# Tuning a nanobody against an IS110-like transposase domain

The target was the transposase IS110-like N-terminal domain-containing protein from Eubacteriales.

Target sequence: MQKRESYLYVGMDLHKKTHTAVLVNCWNEKLETLVIENKPAEFEKLVKRVNRKAPSIGLTPVYGLENAYGHGRSLAVYLLEKGCVVKDVNPVLAYNRRRSAPTMKKNYEYDAYCVAMVLINQLHTLPDAKPADNYWTLS

Starting nanobody, numbered sequentially along the chain: QVQLQESGGGLVEAGGSLRLSCLGSGLTSIFNYVGWFRQAPGKEREFVASIHWRFGVTNYADSVKGRFTISRDNAKNTVYLQMSSLKPEDTAVYYCAGFGADIDDVWGQGTQVTVSS

Predicted starting complex, target first:
Amino acid sequence: MQKRESYLYVGMDLHKKTHTAVLVNCWNEKLETLVIENKPAEFEKLVKRVNRKAPSIGLTPVYGLENAYGHGRSLAVYLLEKGCVVKDVNPVLAYNRRRSAPTMKKNYEYDAYCVAMVLINQLHTLPDAKPADNYWTLS
Amino acid sequence: QVQLQESGGGLVEAGGSLRLSCLGSGLTSIFNYVGWFRQAPGKEREFVASIHWRFGVTNYADSVKGRFTISRDNAKNTVYLQMSSLKPEDTAVYYCAGFGADIDDVWGQGTQVTVSS
């Protein structure tokens, strides 16, 4: 629907206790980094910050989650409930991006950035995240 | 120290045109995006248009698409907002803003645009 230049790409590195988000445009420019705890109050903080940032520069957010069915499942469900566009990023794709980096730097921010790179490059082919089909029957 | 200064506001009749200028001073290369925003009396500030400083790609609010054009002149360190087919609801203070990584947003002081019917 929209051109790739009109998206704010939110790459997520998801862990048991914390999640790291890196906000990137289609030219790989890092615009912001956020760290949140893996709990619902912190998910709201992430969404509010992204929803403030994206329209300030005229962009539409799209989220890429590497671990939407594991430690990131509750975040993925939360984002979908809020009407966010969420893509499932295959861990192999993110791993290959990390290996090809010139710096070989290993930390959560870099991991999130690599997820964003996959999201930018493969937006049209990545599947939508579906973390809990039975979750949609619970209301 | 980076600063932005708007100019070109004024009174114009409905259907008319006006061009706003946003002059940057200092190290403006720190911006990824420069944008125009507006705030009408009693309303919240809203996005109007943005341009990517380096690549020149533009984005517009739906309410101004087809009527407003954002552009840049790198030689003059200036961003423009060409407004046409102006309507009374376009009346607002217009702000220029710059956005970059790991810096606070930079805002101009604003310029008044008034569209009379």

All structures and binding outcomes here were predicted from computer models, and none was measured.

## Trial 1: A101P

The binder substitution A101P was predicted to weaken binding relative to the reference, meaning the best design so far, here the starting nanobody. A101, in the CDR3 loop, only grazed target K30 and L31, and the proline variant could not be placed reliably on the target. Proline restricts the backbone and removes its amide hydrogen, which this loop may not have tolerated. Alanine stayed.

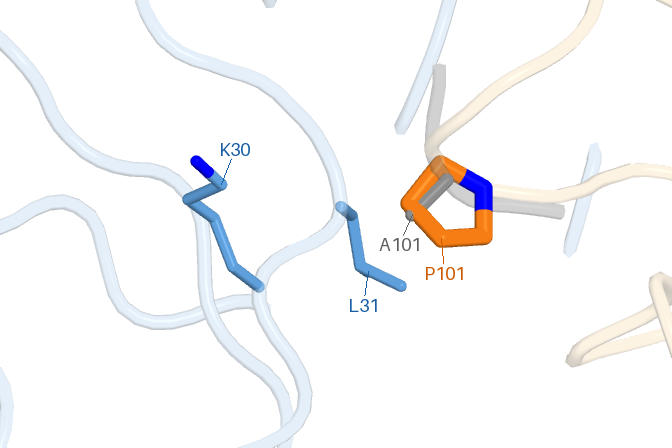
A101P beside target K30 and L31, with the old side chain in gray, the new one in orange and target residues in blue. Each close-up shows one of several predicted models, with close polar atoms joined by dashes; the discussion ignores those that don't recur across predictions.

## Trial 2: N32F and S50L

The predicted effect of N32F with S50L was about neutral. In CDR1, N32 had hydrogen-bonded to target E29 and rested against target L31, whereas phenylalanine packed against both. In CDR2, leucine kept S50's contact with target I57 but lost the hydrogen bond to its backbone.

Nearby, binder Y33 traded packing against target I57 for target N25, and binder N59 went from packing against target G58 to hydrogen-bonding with its backbone. Gains and losses may have cancelled, and neither substitution was kept.

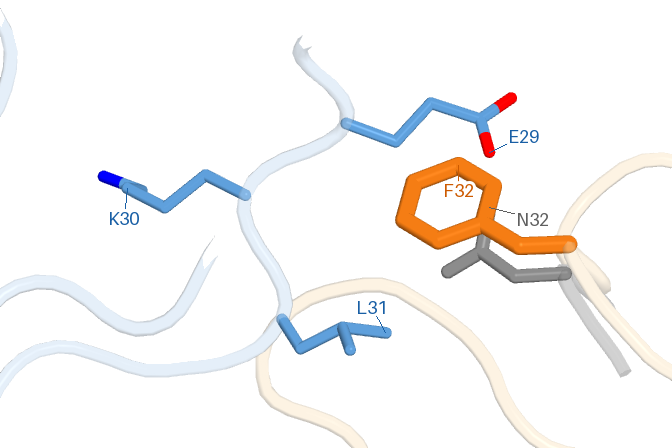
N32F with target E29, K30 and L31.

## Trial 3: S50Y

With S50Y in place, binding was expected to decrease relative to the reference. The small serine had fitted against target I57 and hydrogen-bonded to its backbone, while the tyrosine variant yielded no dependable complex. An aromatic ring was plausibly too bulky for that space, and serine was retained.

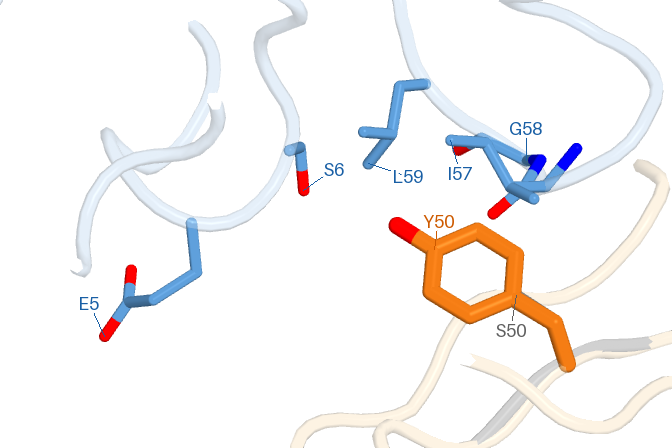
S50Y laid onto the earlier design's pose, with target E5, S6, I57, G58 and L59.

## Trial 4: F55I and N59I

Against the reference, F55I with N59I was predicted to make a poorer binder. In CDR2, F55 had leaned on target W27, while N59 hydrogen-bonded to target S6 and touched target G58. The pair removed both an aromatic ring and a polar amide. Either loss could have mattered, but there was no trustworthy bound structure to inspect. Both substitutions were dropped.

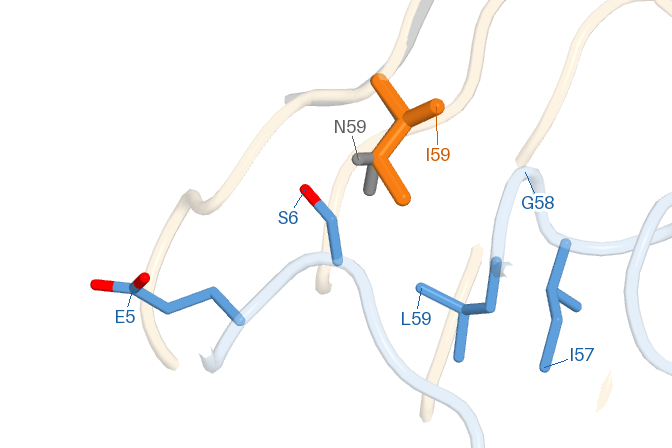
N59I laid onto the earlier design's pose, with target E5, S6, I57, G58 and L59.

## Trial 5: F99W and G100P

Between the reference and the variant carrying F99W and G100P, the better predicted binder was the reference. In CDR3, F99 had lain against S56 and I57 on a target helix, and G100 had brushed target L31. The variant's placement was uncertain. A larger ring might have crowded the helix, or proline might have blocked a bend that glycine allowed. Neither was carried forward.

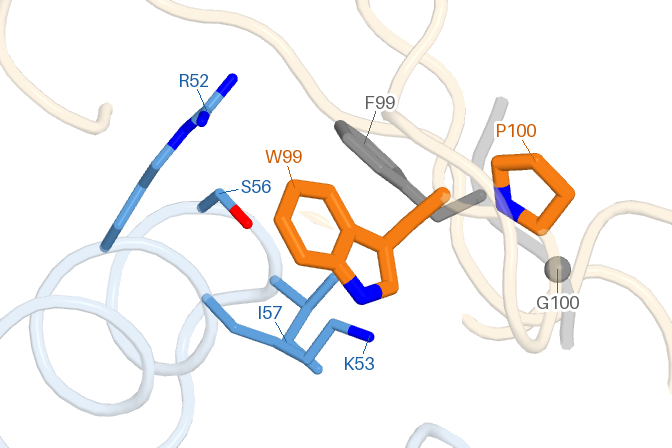
F99W and G100P with target R52, K53, S56 and I57.

## Trial 6: N32I

The N32I variant was predicted to bind far better, and it became the reference. Isoleucine gave up asparagine's hydrogen bond to target E29 and packed against both target E29 and L31.

A branched hydrocarbon probably suited the leucine and the nonpolar stretch of the glutamate side chain. An exposed hydrogen bond can be worth little, because water competes for both partners. Phenylalanine had reached the same residues in trial 2 without a gain, so either side-chain shape mattered or S50L had masked a benefit.

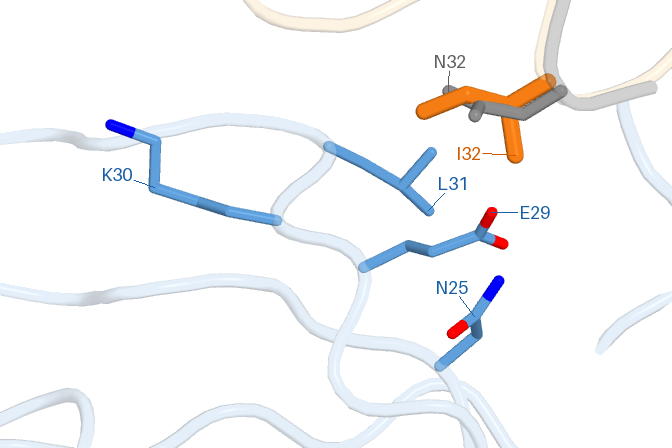
N32I with target N25, E29, K30 and L31.

## Trial 7: N59M

The computed effect of N59M on binding was roughly neutral. Methionine lost the hydrogen bond to target S6, kept contact with target G58 and reached target L59. Binder framework residue F47 also gained contact with target S56. The added packing may have offset the lost bond, and the reference kept asparagine.

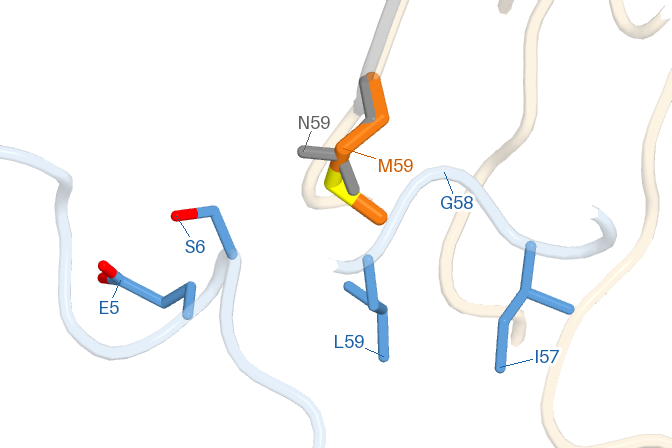
N59M with target E5, S6, I57, G58 and L59.

## Trial 8: Y33T and A101F

Once Y33T and A101F were introduced, binding was expected to fall far below that of the reference. In CDR1, Y33 had bridged separate stretches of the target, hydrogen-bonding to its N25 and packing against its L31 and I57. No convincing complex emerged for the variant. Threonine was probably too short to span that gap, though replacing the lightly touching A101 with a bulky ring could also have hurt. The pair was discarded.

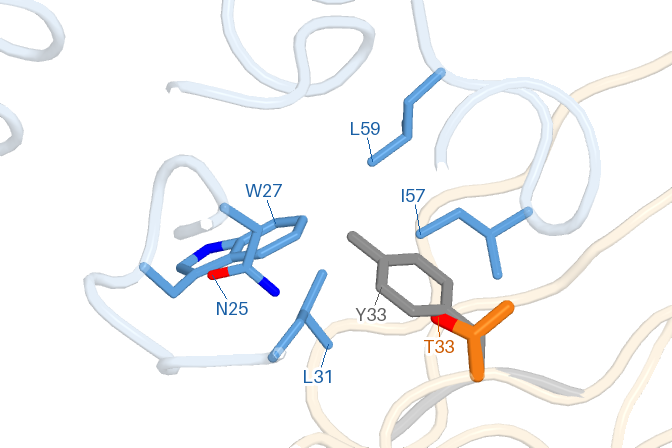
Y33T laid onto the earlier design's pose, with target N25, W27, L31, I57 and L59.

## Trial 9: H52N

Compared with the reference, H52N was predicted to make a better binder, and it was carried forward. Like histidine, asparagine at this CDR2 position sat against target W27 and hydrogen-bonded to target E29. Elsewhere, binder F47 picked up target S56, but that had also happened in trial 7 without a benefit. The smaller amide may have fitted more comfortably, although the contacts alone did not explain the gain.

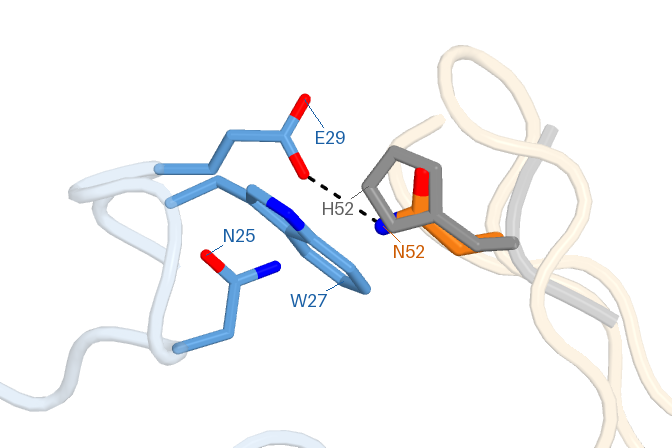
H52N with target N25, W27 and E29.

## Trial 10: V57S and A101S

Of the reference and the variant with V57S and A101S, the stronger predicted binder was the variant, which became the new reference. In CDR2, binder S57 kept valine's contact with target W27 but let go of target E5. In CDR3, where alanine had made only glancing contact, S101 hydrogen-bonded to the backbone of target K30. A small hydroxyl reaching the backbone is an appealing explanation, but neither substitution was tested alone.

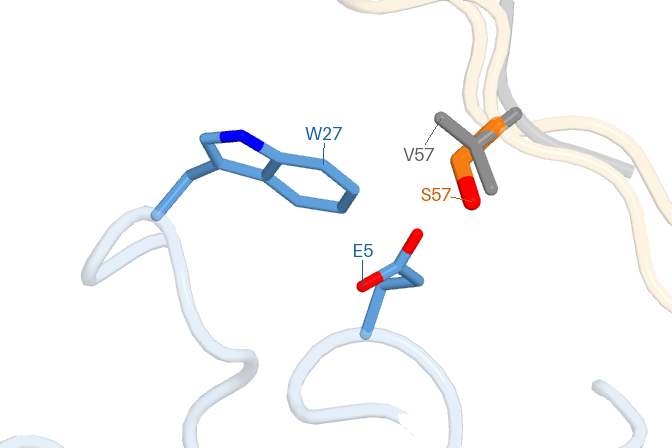
V57S with target E5 and W27.

## Trial 11: S101G and D105K

The variant combining S101G and D105K was predicted to bind far worse. Its position on the target could not be settled. Glycine removed the hydroxyl at the position that had bonded to target K30, and may have loosened CDR3. Binder D105 had only skimmed target K53, but reversing its charge could have turned attraction into repulsion. The two effects could not be separated, and the reference stood.

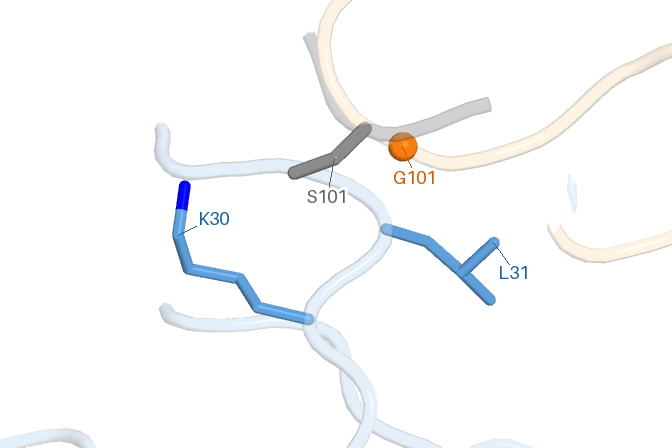
S101G laid onto the earlier design's pose, with target K30 and L31.

## Trial 12: R54S and F55R

The modelled effect of R54S with F55R was close to neutral. In CDR2, R54 had scarcely reached target E29, whereas serine hydrogen-bonded to it. Binder F55, by then resting against target W27 and E29, became an arginine that kept only the tryptophan contact. Arginine's flat end can lie against a ring, so it may have partly stood in for phenylalanine while the new bond made up the difference. Neither was adopted.

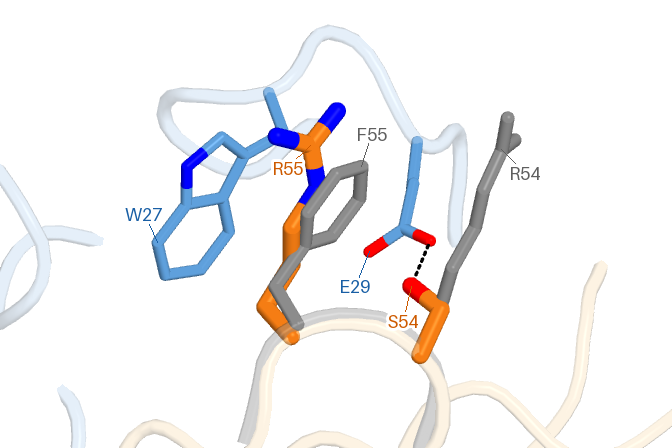
F55R and R54S with target W27 and E29.

## Trial 13: Y33D and R54L

With Y33D and R54L, binding was expected to drop sharply from the reference. No reliable bound arrangement was found. Aspartate probably could not replace tyrosine's bond to target N25, and it would put a charge beside the hydrophobic target L31 and I57. Leucine also removed a positive charge near target E29. Both substitutions were rejected.

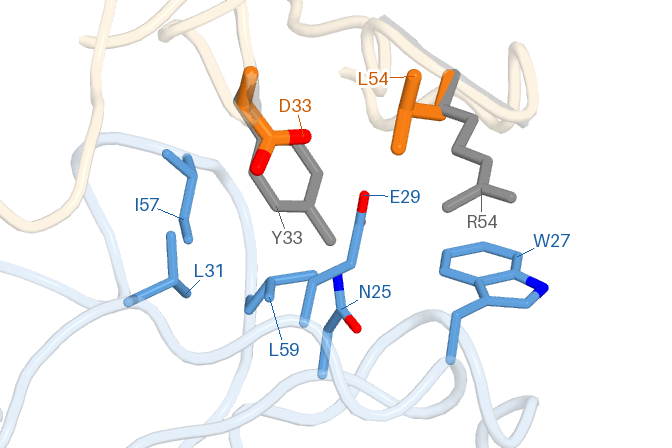
Y33D and R54L laid onto the earlier design's pose, with target N25, W27, E29, L31, I57 and L59.

## Trial 14: Y33Q and F55L

Against the reference, Y33Q with F55L was predicted to leave a much poorer binder. The variant, which had no clear docking position, lacked the rings that had met target L31 and I57 on one side and target W27 and E29 on the other. It was set aside. Every replacement of binder Y33 had accompanied a large predicted loss, suggesting that tyrosine mattered, though each came with a second substitution.

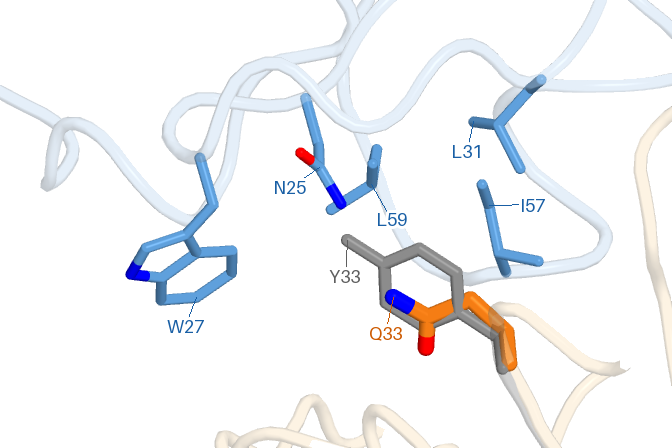
Y33Q laid onto the earlier design's pose, with target N25, W27, L31, I57 and L59.

## Trial 15: R54T

Between the reference and the R54T variant, the better predicted binder was the reference, so arginine stayed. Both side chains only grazed target E29, leaving the loss unexplained by contacts. Threonine may have given up a longer-range attraction to the glutamate. In trial 12, serine's hydrogen bond or the neighboring new arginine could have compensated for the same loss.

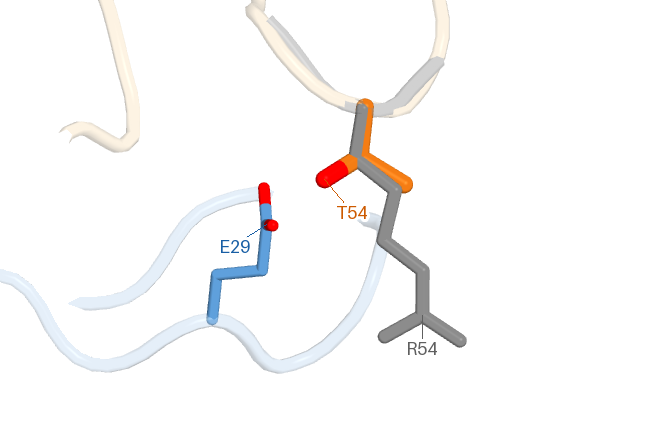
R54T with target E29.

## The final design

The best design came from trial 10 and carried N32I, H52N, V57S and A101S. It was predicted to bind far better than the starting nanobody, with a confidently modelled interface.

Final sequence: QVQLQESGGGLVEAGGSLRLSCLGSGLTSIFIYVGWFRQAPGKEREFVASINWRFGSTNYADSVKGRFTISRDNAKNTVYLQMSSLKPEDTAVYYCAGFGSDIDDVWGQGTQVTVSS

In this model, binder N59 no longer bonded to target S6. Binder D102, never substituted, had joined the interface: it formed a salt bridge with target K30, packed against target E32 and hydrogen-bonded to the backbones of target L31 and T33.

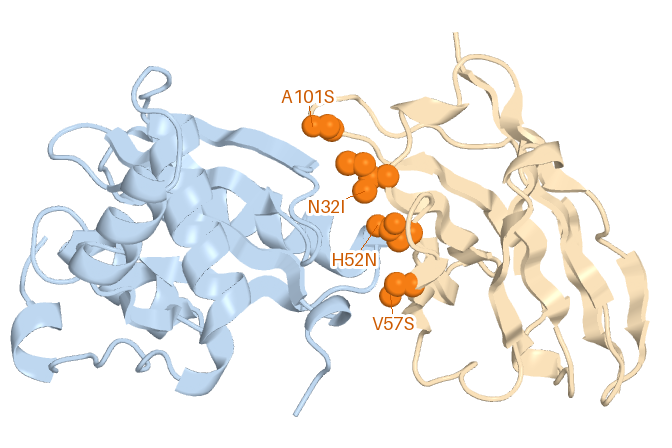
The final complex, with the target in pale blue, the binder in pale orange and side chains that differ from the start as orange spheres.

## What this target wants from a binder

In CDR1, the predictions favored a branched hydrophobic residue at 32 against target E29 and L31, and tyrosine at 33 spanning target N25, L31 and I57. The binder's aromatic F37, F47 and F99 covered the target helix around S56 and I57, with a small serine at binder position 50 bonding to its backbone.

Around target W27 and E29, the favored CDR2 had asparagine at 52, arginine at 54, phenylalanine at 55 and serine at 57, although serine at 54 paired with arginine at 55 did about as well. Position 59 accepted asparagine or methionine. In CDR3, the best model used serine at 101 and aspartate at 102 to engage the target from K30 to T33.

The predictions argued against proline at binder position 101, tyrosine at 50 and threonine at 54. On the less direct evidence of paired substitutions, they also disfavored replacing binder Y33, and combining F55I with N59I, F99W with G100P, or S101G with D105K.